Mutating a minibinder against secretion protein HlyD

The target is secretion protein HlyD from Streptomyces tendae.

Target sequence: MSTLGGVDLPGLQRLTLAVGLASARGSDEDVAELVQGLDGDTATALLAALSKSWVNALELFLAAEGHPDPKTAVVDLLQAEAFDVATE

Starting binder: SRREIIERLKERFERIIRRIERLEEIDEEEIEEILEELDELGDEVKEVAAEADEEDKAELIDLGLAIIEAQLVLIALFVIAIFRRRRRQ

Every structure here, and every gain, loss or lack of change in binding, is computed rather than measured.

1. With the starting binder as the template, does I68F with I75V leave affinity intact?

Prediction: No, affinity drops sharply. In the binder's third helix, I68 packs against target S53, N56 and A57, and I75 against target A49 and K52. A phenyl ring may crowd the first site, while valine shortens the reach at the second. The candidate has no reliable bound model to distinguish these possibilities.

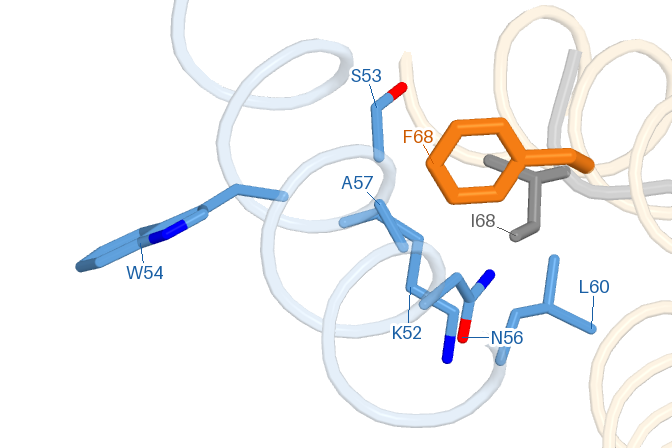
I68F near target S53, N56 and A57, with the old side chain gray, the new one orange and target residues blue. Each close-up shows one of several predicted models, with close polar atoms joined by dashes; the discussion ignores those that don't recur across predictions.

2. Categorise E21I with G64A: affinity-enhancing, affinity-reducing or affinity-neutral.

Prediction: Strongly affinity-reducing. Binder E21, in the first helix, only grazes target M1, and G64, in the third, grazes target L60. No dependable complex emerges. There may be no room for a methyl group at position 64, but such light contacts explain little.

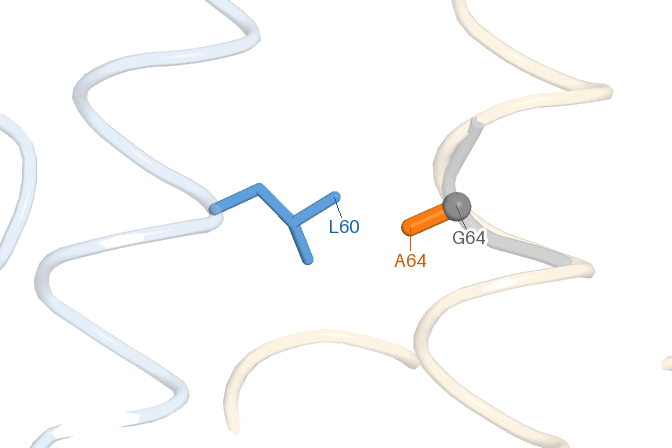
G64A beside target L60.

3. Does the A50L/A76L variant enhance binding?

Prediction: No, it reduces binding. On the binder's second helix, L50 reaches target G66, H67 and P68, where alanine only brushed target A63. L76 adds target L12, L46 and A49 to its contact with A45. However, binder D39 loses its salt bridge to target K52, so the extra bulk may shift the fit.

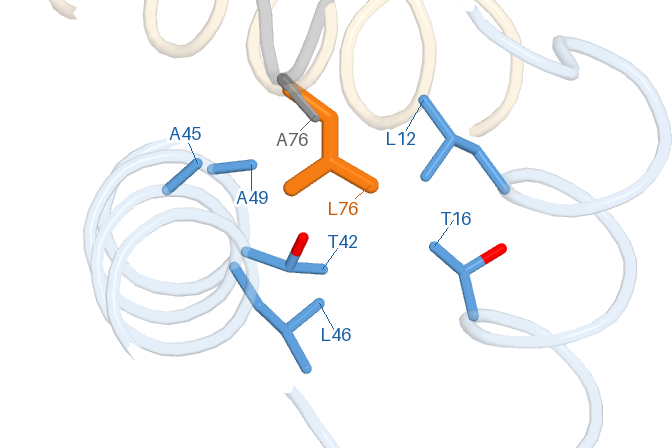
A76L among target L12, A45, L46 and A49.

4. Before E24I, I80M and R84S go on the order sheet, do they hurt binding?

Prediction: Yes, binding suffers. Binder M80 extends from target A45 to V7 and T42, but loop position 24 loses its faint touch on target L4. Serine also lacks the reach of binder R84, whose hydrogen bond to the target's G5 backbone disappears, a plausible cost.

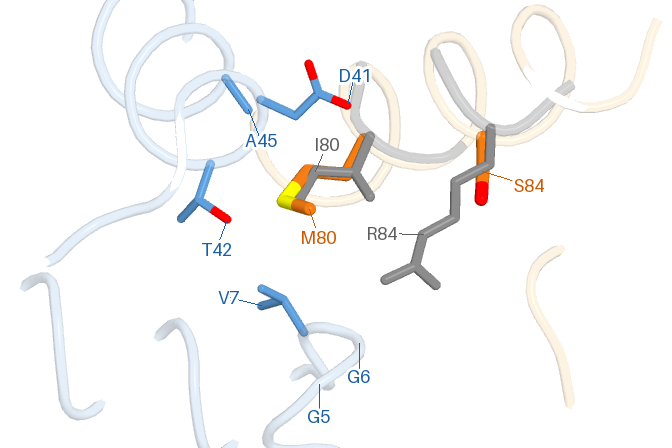
I80M and R84S near target G5, V7, T42 and A45.

5. Does K46H with I80T preserve affinity?

Prediction: No, affinity falls steeply, and the binding mode becomes uncertain. Binder K46 lies against target L60 and A63 and forms a salt bridge with target E59, which a shorter, mostly uncharged histidine would struggle to keep. Threonine puts a hydroxyl where I80 covers target A45. Either could matter.

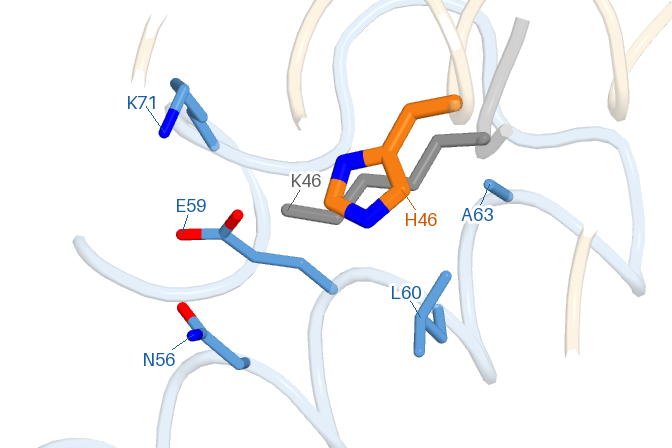
K46H near target E59, L60 and A63.

6. Is V73E with F83W affinity-enhancing, affinity-reducing or affinity-neutral?

Prediction: Strongly affinity-reducing, with no trustworthy docked structure. Binder V73 packs against target L9 and Q13, where burying a carboxylate could be costly. Tryptophan may also be too large where binder F83 meets target D41 and T44.

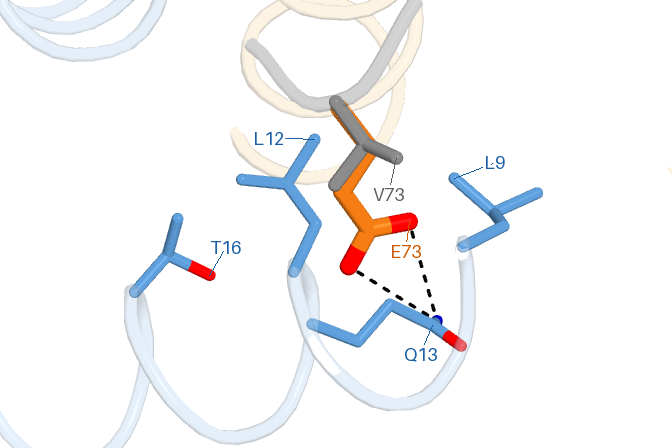
V73E near target L9 and Q13.

7. Does the K57M/A76E variant enhance binding?

Prediction: No, it reduces binding. Binder M57 still touches target A64 but loses lysine's hydrogen bond to that backbone. E76 gains a hydrogen bond to target T16, yet brings a charge beside target L12 and L46, probably a poor trade. The binder's E69–Q13, V73–L9 and I61–F61 contacts with the target also vanish.

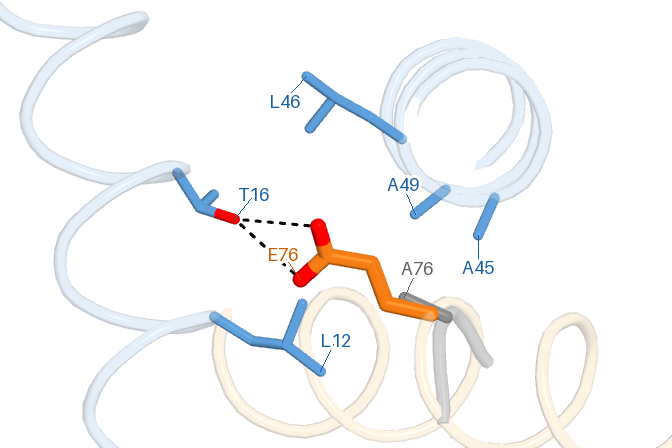
A76E among target L12, T16, A45 and L46.

8. Before ordering A50I with V73W, should we expect binding to suffer?

Prediction: No, the pair actually helps. Binder I50 goes from skimming target A63 to packing against A63, G66, P68 and P70, a helix end and loop that plausibly suit a branched hydrocarbon. W73 lays its broad ring against target Q13 and T16, leaving L9. Binder K46 gains a hydrogen bond to target N56, while E69 loses one to target Q13. Neither mutation can be credited alone, and both enter the template.

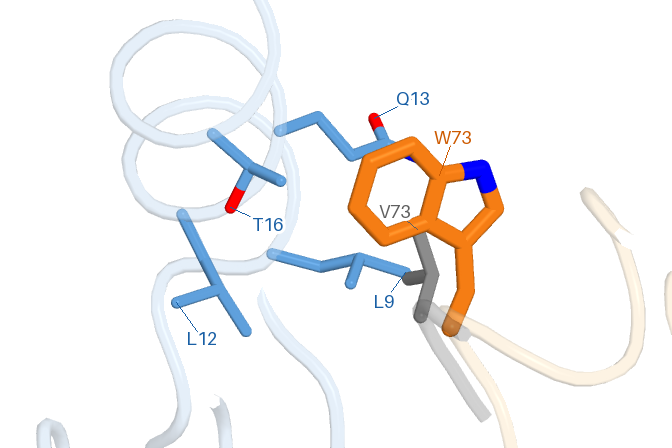
V73W near target L9, Q13 and T16.

9. Do Q71N, I75T and F83L leave affinity intact?

Prediction: Affinity actually increases. Binder N71 trades a hydrogen bond with target N56 for one with K52, which it also packs against. T75 keeps target A49 but releases A48 and K52, and L83 retains target D41 and T44. Binder I68 now reaches target L60. Smaller side chains may let the third helix settle more closely. All three mutations join the template.

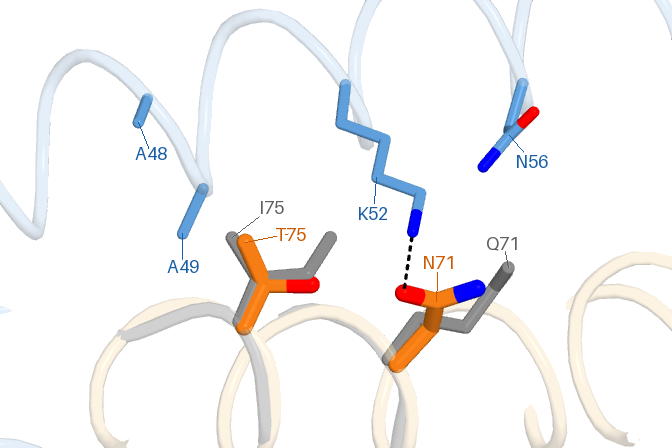
I75T and Q71N near target A49, K52 and N56.

10. Categorise D43E with L72P: enhancing, reducing or neutral for affinity.

Prediction: Strongly affinity-reducing, without a credible bound pose. Binder L72 rests on target A49 and L50, and proline there probably disrupts both that packing and the third helix. D43E keeps its charge but lengthens a side chain poised between attraction to target K71 and repulsion from target E59.

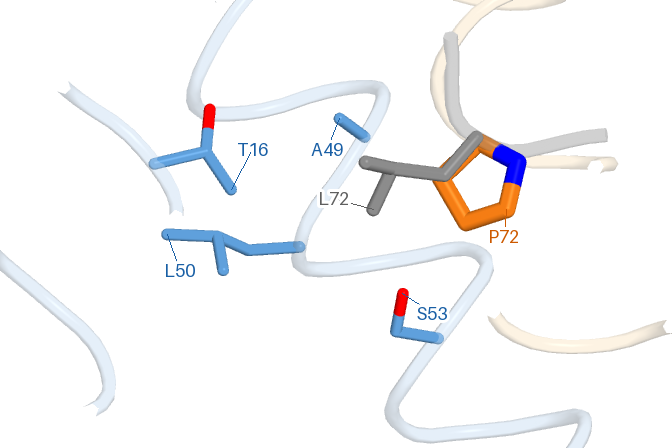
L72P near target A49 and L50.

11. Does the R2E/I26E variant enhance binding?

Prediction: No, it reduces binding. Binder position 2 has no stable target contact either way. Loop residue I26 packs against target L4 and G5, whereas glutamate only skims G5. Losing this nonpolar cover is the likelier cause, although binder L77 picks up target L4.

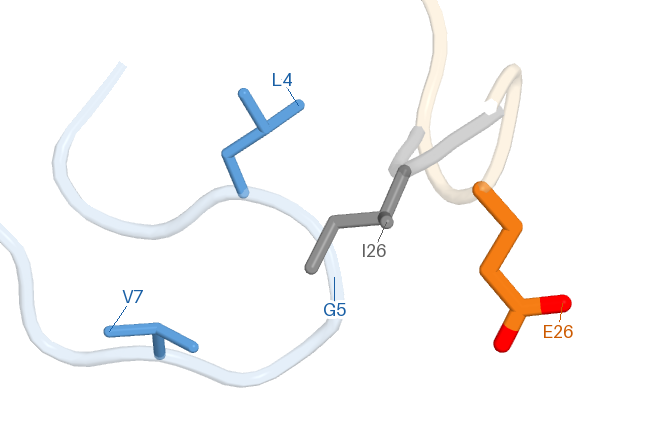
I26E near target L4 and G5.

12. Before L60A, A76R and R87Y go on the order sheet, do they hurt binding?

Prediction: Yes, binding suffers badly, and no convincing complex forms. Binder L60 has only a glancing contact with target L60. Arginine is long and charged for the nonpolar site that A76 faces at target L12, A45 and A49. Tyrosine cannot reproduce binder R87's salt bridge to target D41. The individual costs are unresolved.

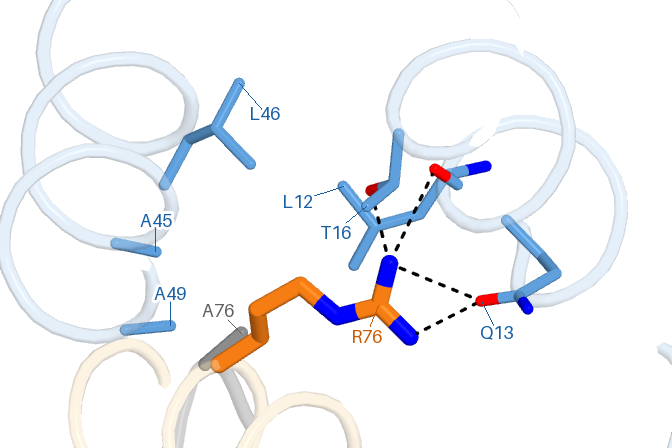
A76R among target L12, A45 and A49.

13. Do L35F, I50M and K57R preserve affinity?

Prediction: No, affinity drops sharply. Binder F35 still only brushes target K52, and R57 keeps the hydrogen bond to the target's A64 backbone. M50 holds target A63 and P68 but loses G66 and P70, suggesting that a flexible chain fits less well. Binder D39 also loses its salt bridge to target K52, which instead hydrogen-bonds to binder T75.

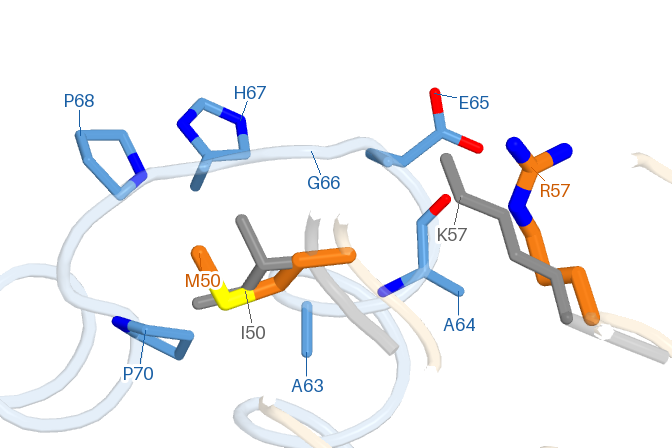
I50M and K57R near target A63, A64, G66, P68 and P70.

14. Is E21R with I26Q and I50F affinity-enhancing, affinity-reducing or affinity-neutral?

Prediction: Strongly affinity-reducing. Binder R21 and Q26 let go of the target's N-terminal M1, L4 and G5. F50 meets target G66, H67 and P68 but misses A63 and P70. Of the replacements tried at position 50, only isoleucine spans both, which may explain its apparent advantage.

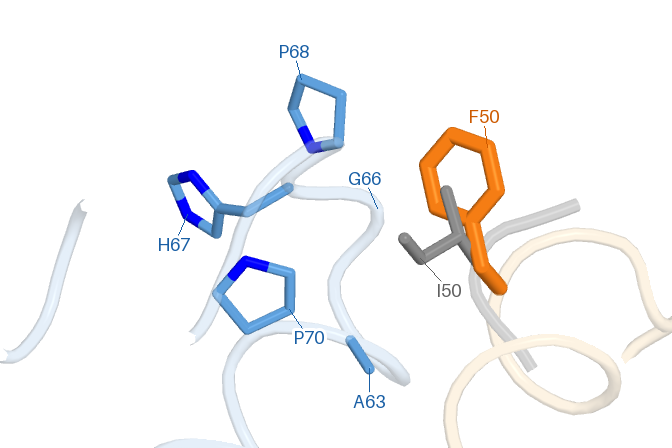
I50F near target G66, H67 and P68.

15. Does the G42S/A49T variant enhance binding?

Prediction: No, binding is essentially unaltered. Binder position 42 makes no lasting target contact before or after. In the same helix, T49 packs against target A63 and A64, where alanine only grazed A63, while binder I68 loses target L60. The template stays unchanged.

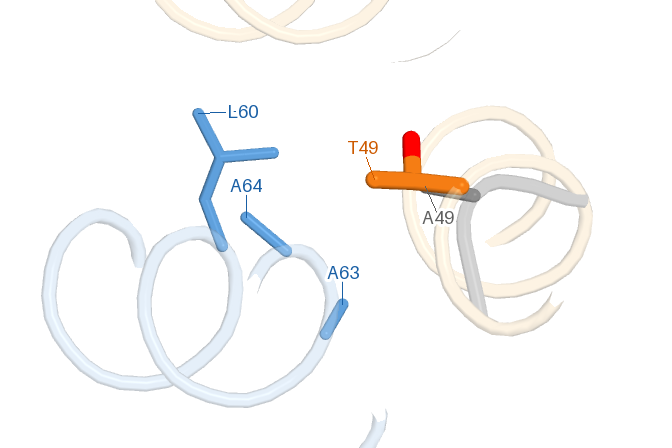
A49T near target A63 and A64.

16. Before ordering W73V, A76L and L83A, should we expect binding to suffer?

Prediction: Yes, it suffers. Binder V73 regains target L9 but gives up T16, and A83 keeps target D41 but loses T44. L76 again reaches target L12, A45, L46 and A49, while binder R84 loses its bond to the target's G5 backbone. Every candidate enlarging position 76 fares worse, hinting at limited room, though each carries other mutations.

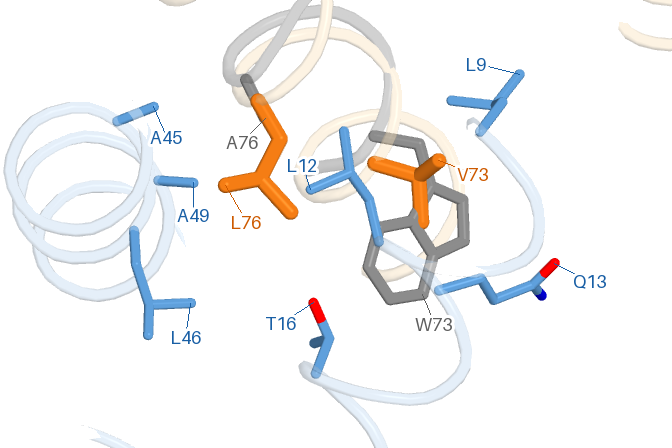
A76L and W73V near target L9, L12, Q13, T16 and L46.

17. Does A49T with I80L leave affinity intact?

Prediction: Yes, affinity is about the same. Binder T49 again meets target A63 and A64. L80, similar to isoleucine in size and chemistry, keeps target V7 and A45 and adds D41. Binder I61 and L65 lose target F61, and L77 loses target L9, at no evident net cost. Neither mutation is kept.

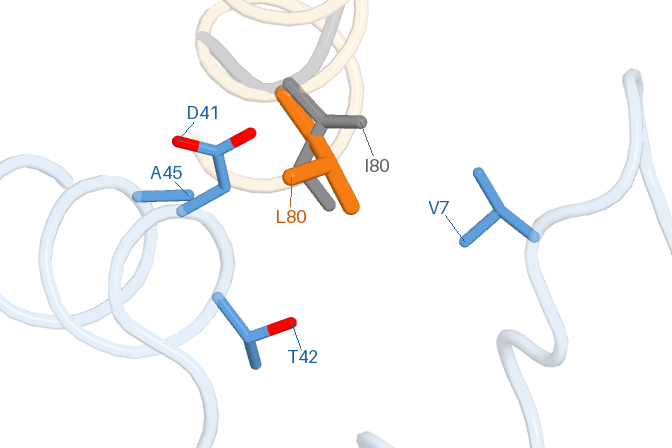
I80L near target V7, D41 and A45.

18. Categorise R8E with A49T: enhancing, reducing or neutral for affinity.

Prediction: Affinity-neutral, so the template stands. The charge reversal on the binder's first helix involves no steady target contact, and T49 again covers target A63 and A64. Target F61 slips from binder I61 and L65 here too, suggesting those contacts are not decisive.

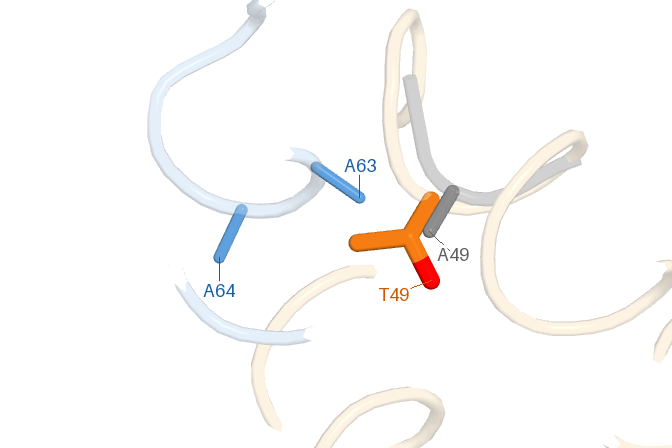
A49T beside target A63 and A64.

19. Does the L72G/I80L variant enhance binding?

Prediction: No, it reduces binding. Binder G72 merely skims target A49 and S53, where leucine packed against A49 and L50. L80 touches target V7 and D41 but loses A45. Since I80L is tolerated in candidate 17, glycine is the likelier cause, removing a nonpolar side chain and loosening the helix.

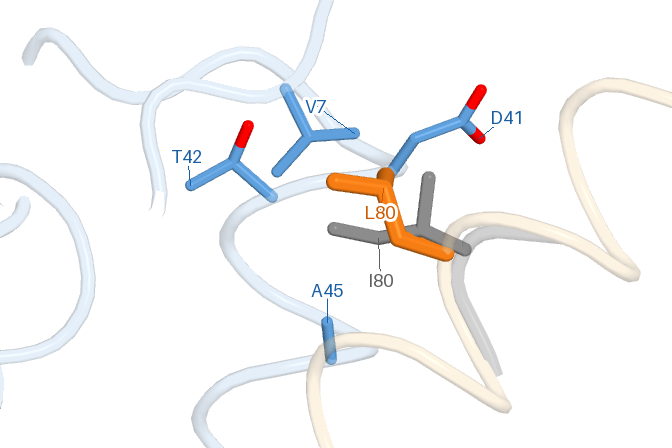
I80L near target V7, D41 and A45.

The best design overall is candidate 9, carrying A50I, Q71N, V73W, I75T and F83L. It is predicted to bind far better than the starting binder, with a confidently modelled interface.

Final binder: SRREIIERLKERFERIIRRIERLEEIDEEEIEEILEELDELGDEVKEVAIEADEEDKAELIDLGLAIIEANLWLTALFVIAILRRRRRQ

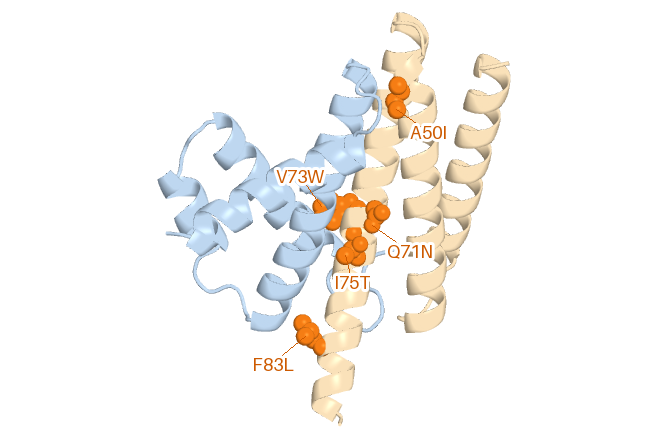
The final complex, with the target pale blue, the binder pale orange and side chains that differ from the start as orange spheres.

Against this target, the predictions favor a largely nonpolar third helix. Binder I68 lies across target S53, N56, A57 and L60, L72 on target A49 and L50, W73 on target Q13 and T16, and isoleucine or leucine at 80 on target V7 and A45. Compact N71, T75 and L83 work well together. At the edges, the models prefer binder I50 against target A63, G66, P68 and P70, and binder I26 against target L4 and G5.

The favored designs also keep salt bridges from binder D39, D43, K46 and R87 to target K52, K71, E59 and D41, respectively, and hydrogen bonds from binder K57 and R84 to the target backbone at A64 and G5.

Although no mutation is tested alone, the predictions argue against enlarging binder G64, I68 or A76, placing charge at 73 or 76, putting proline or glycine at 72, making 26 polar, or replacing I50 with methionine or phenylalanine.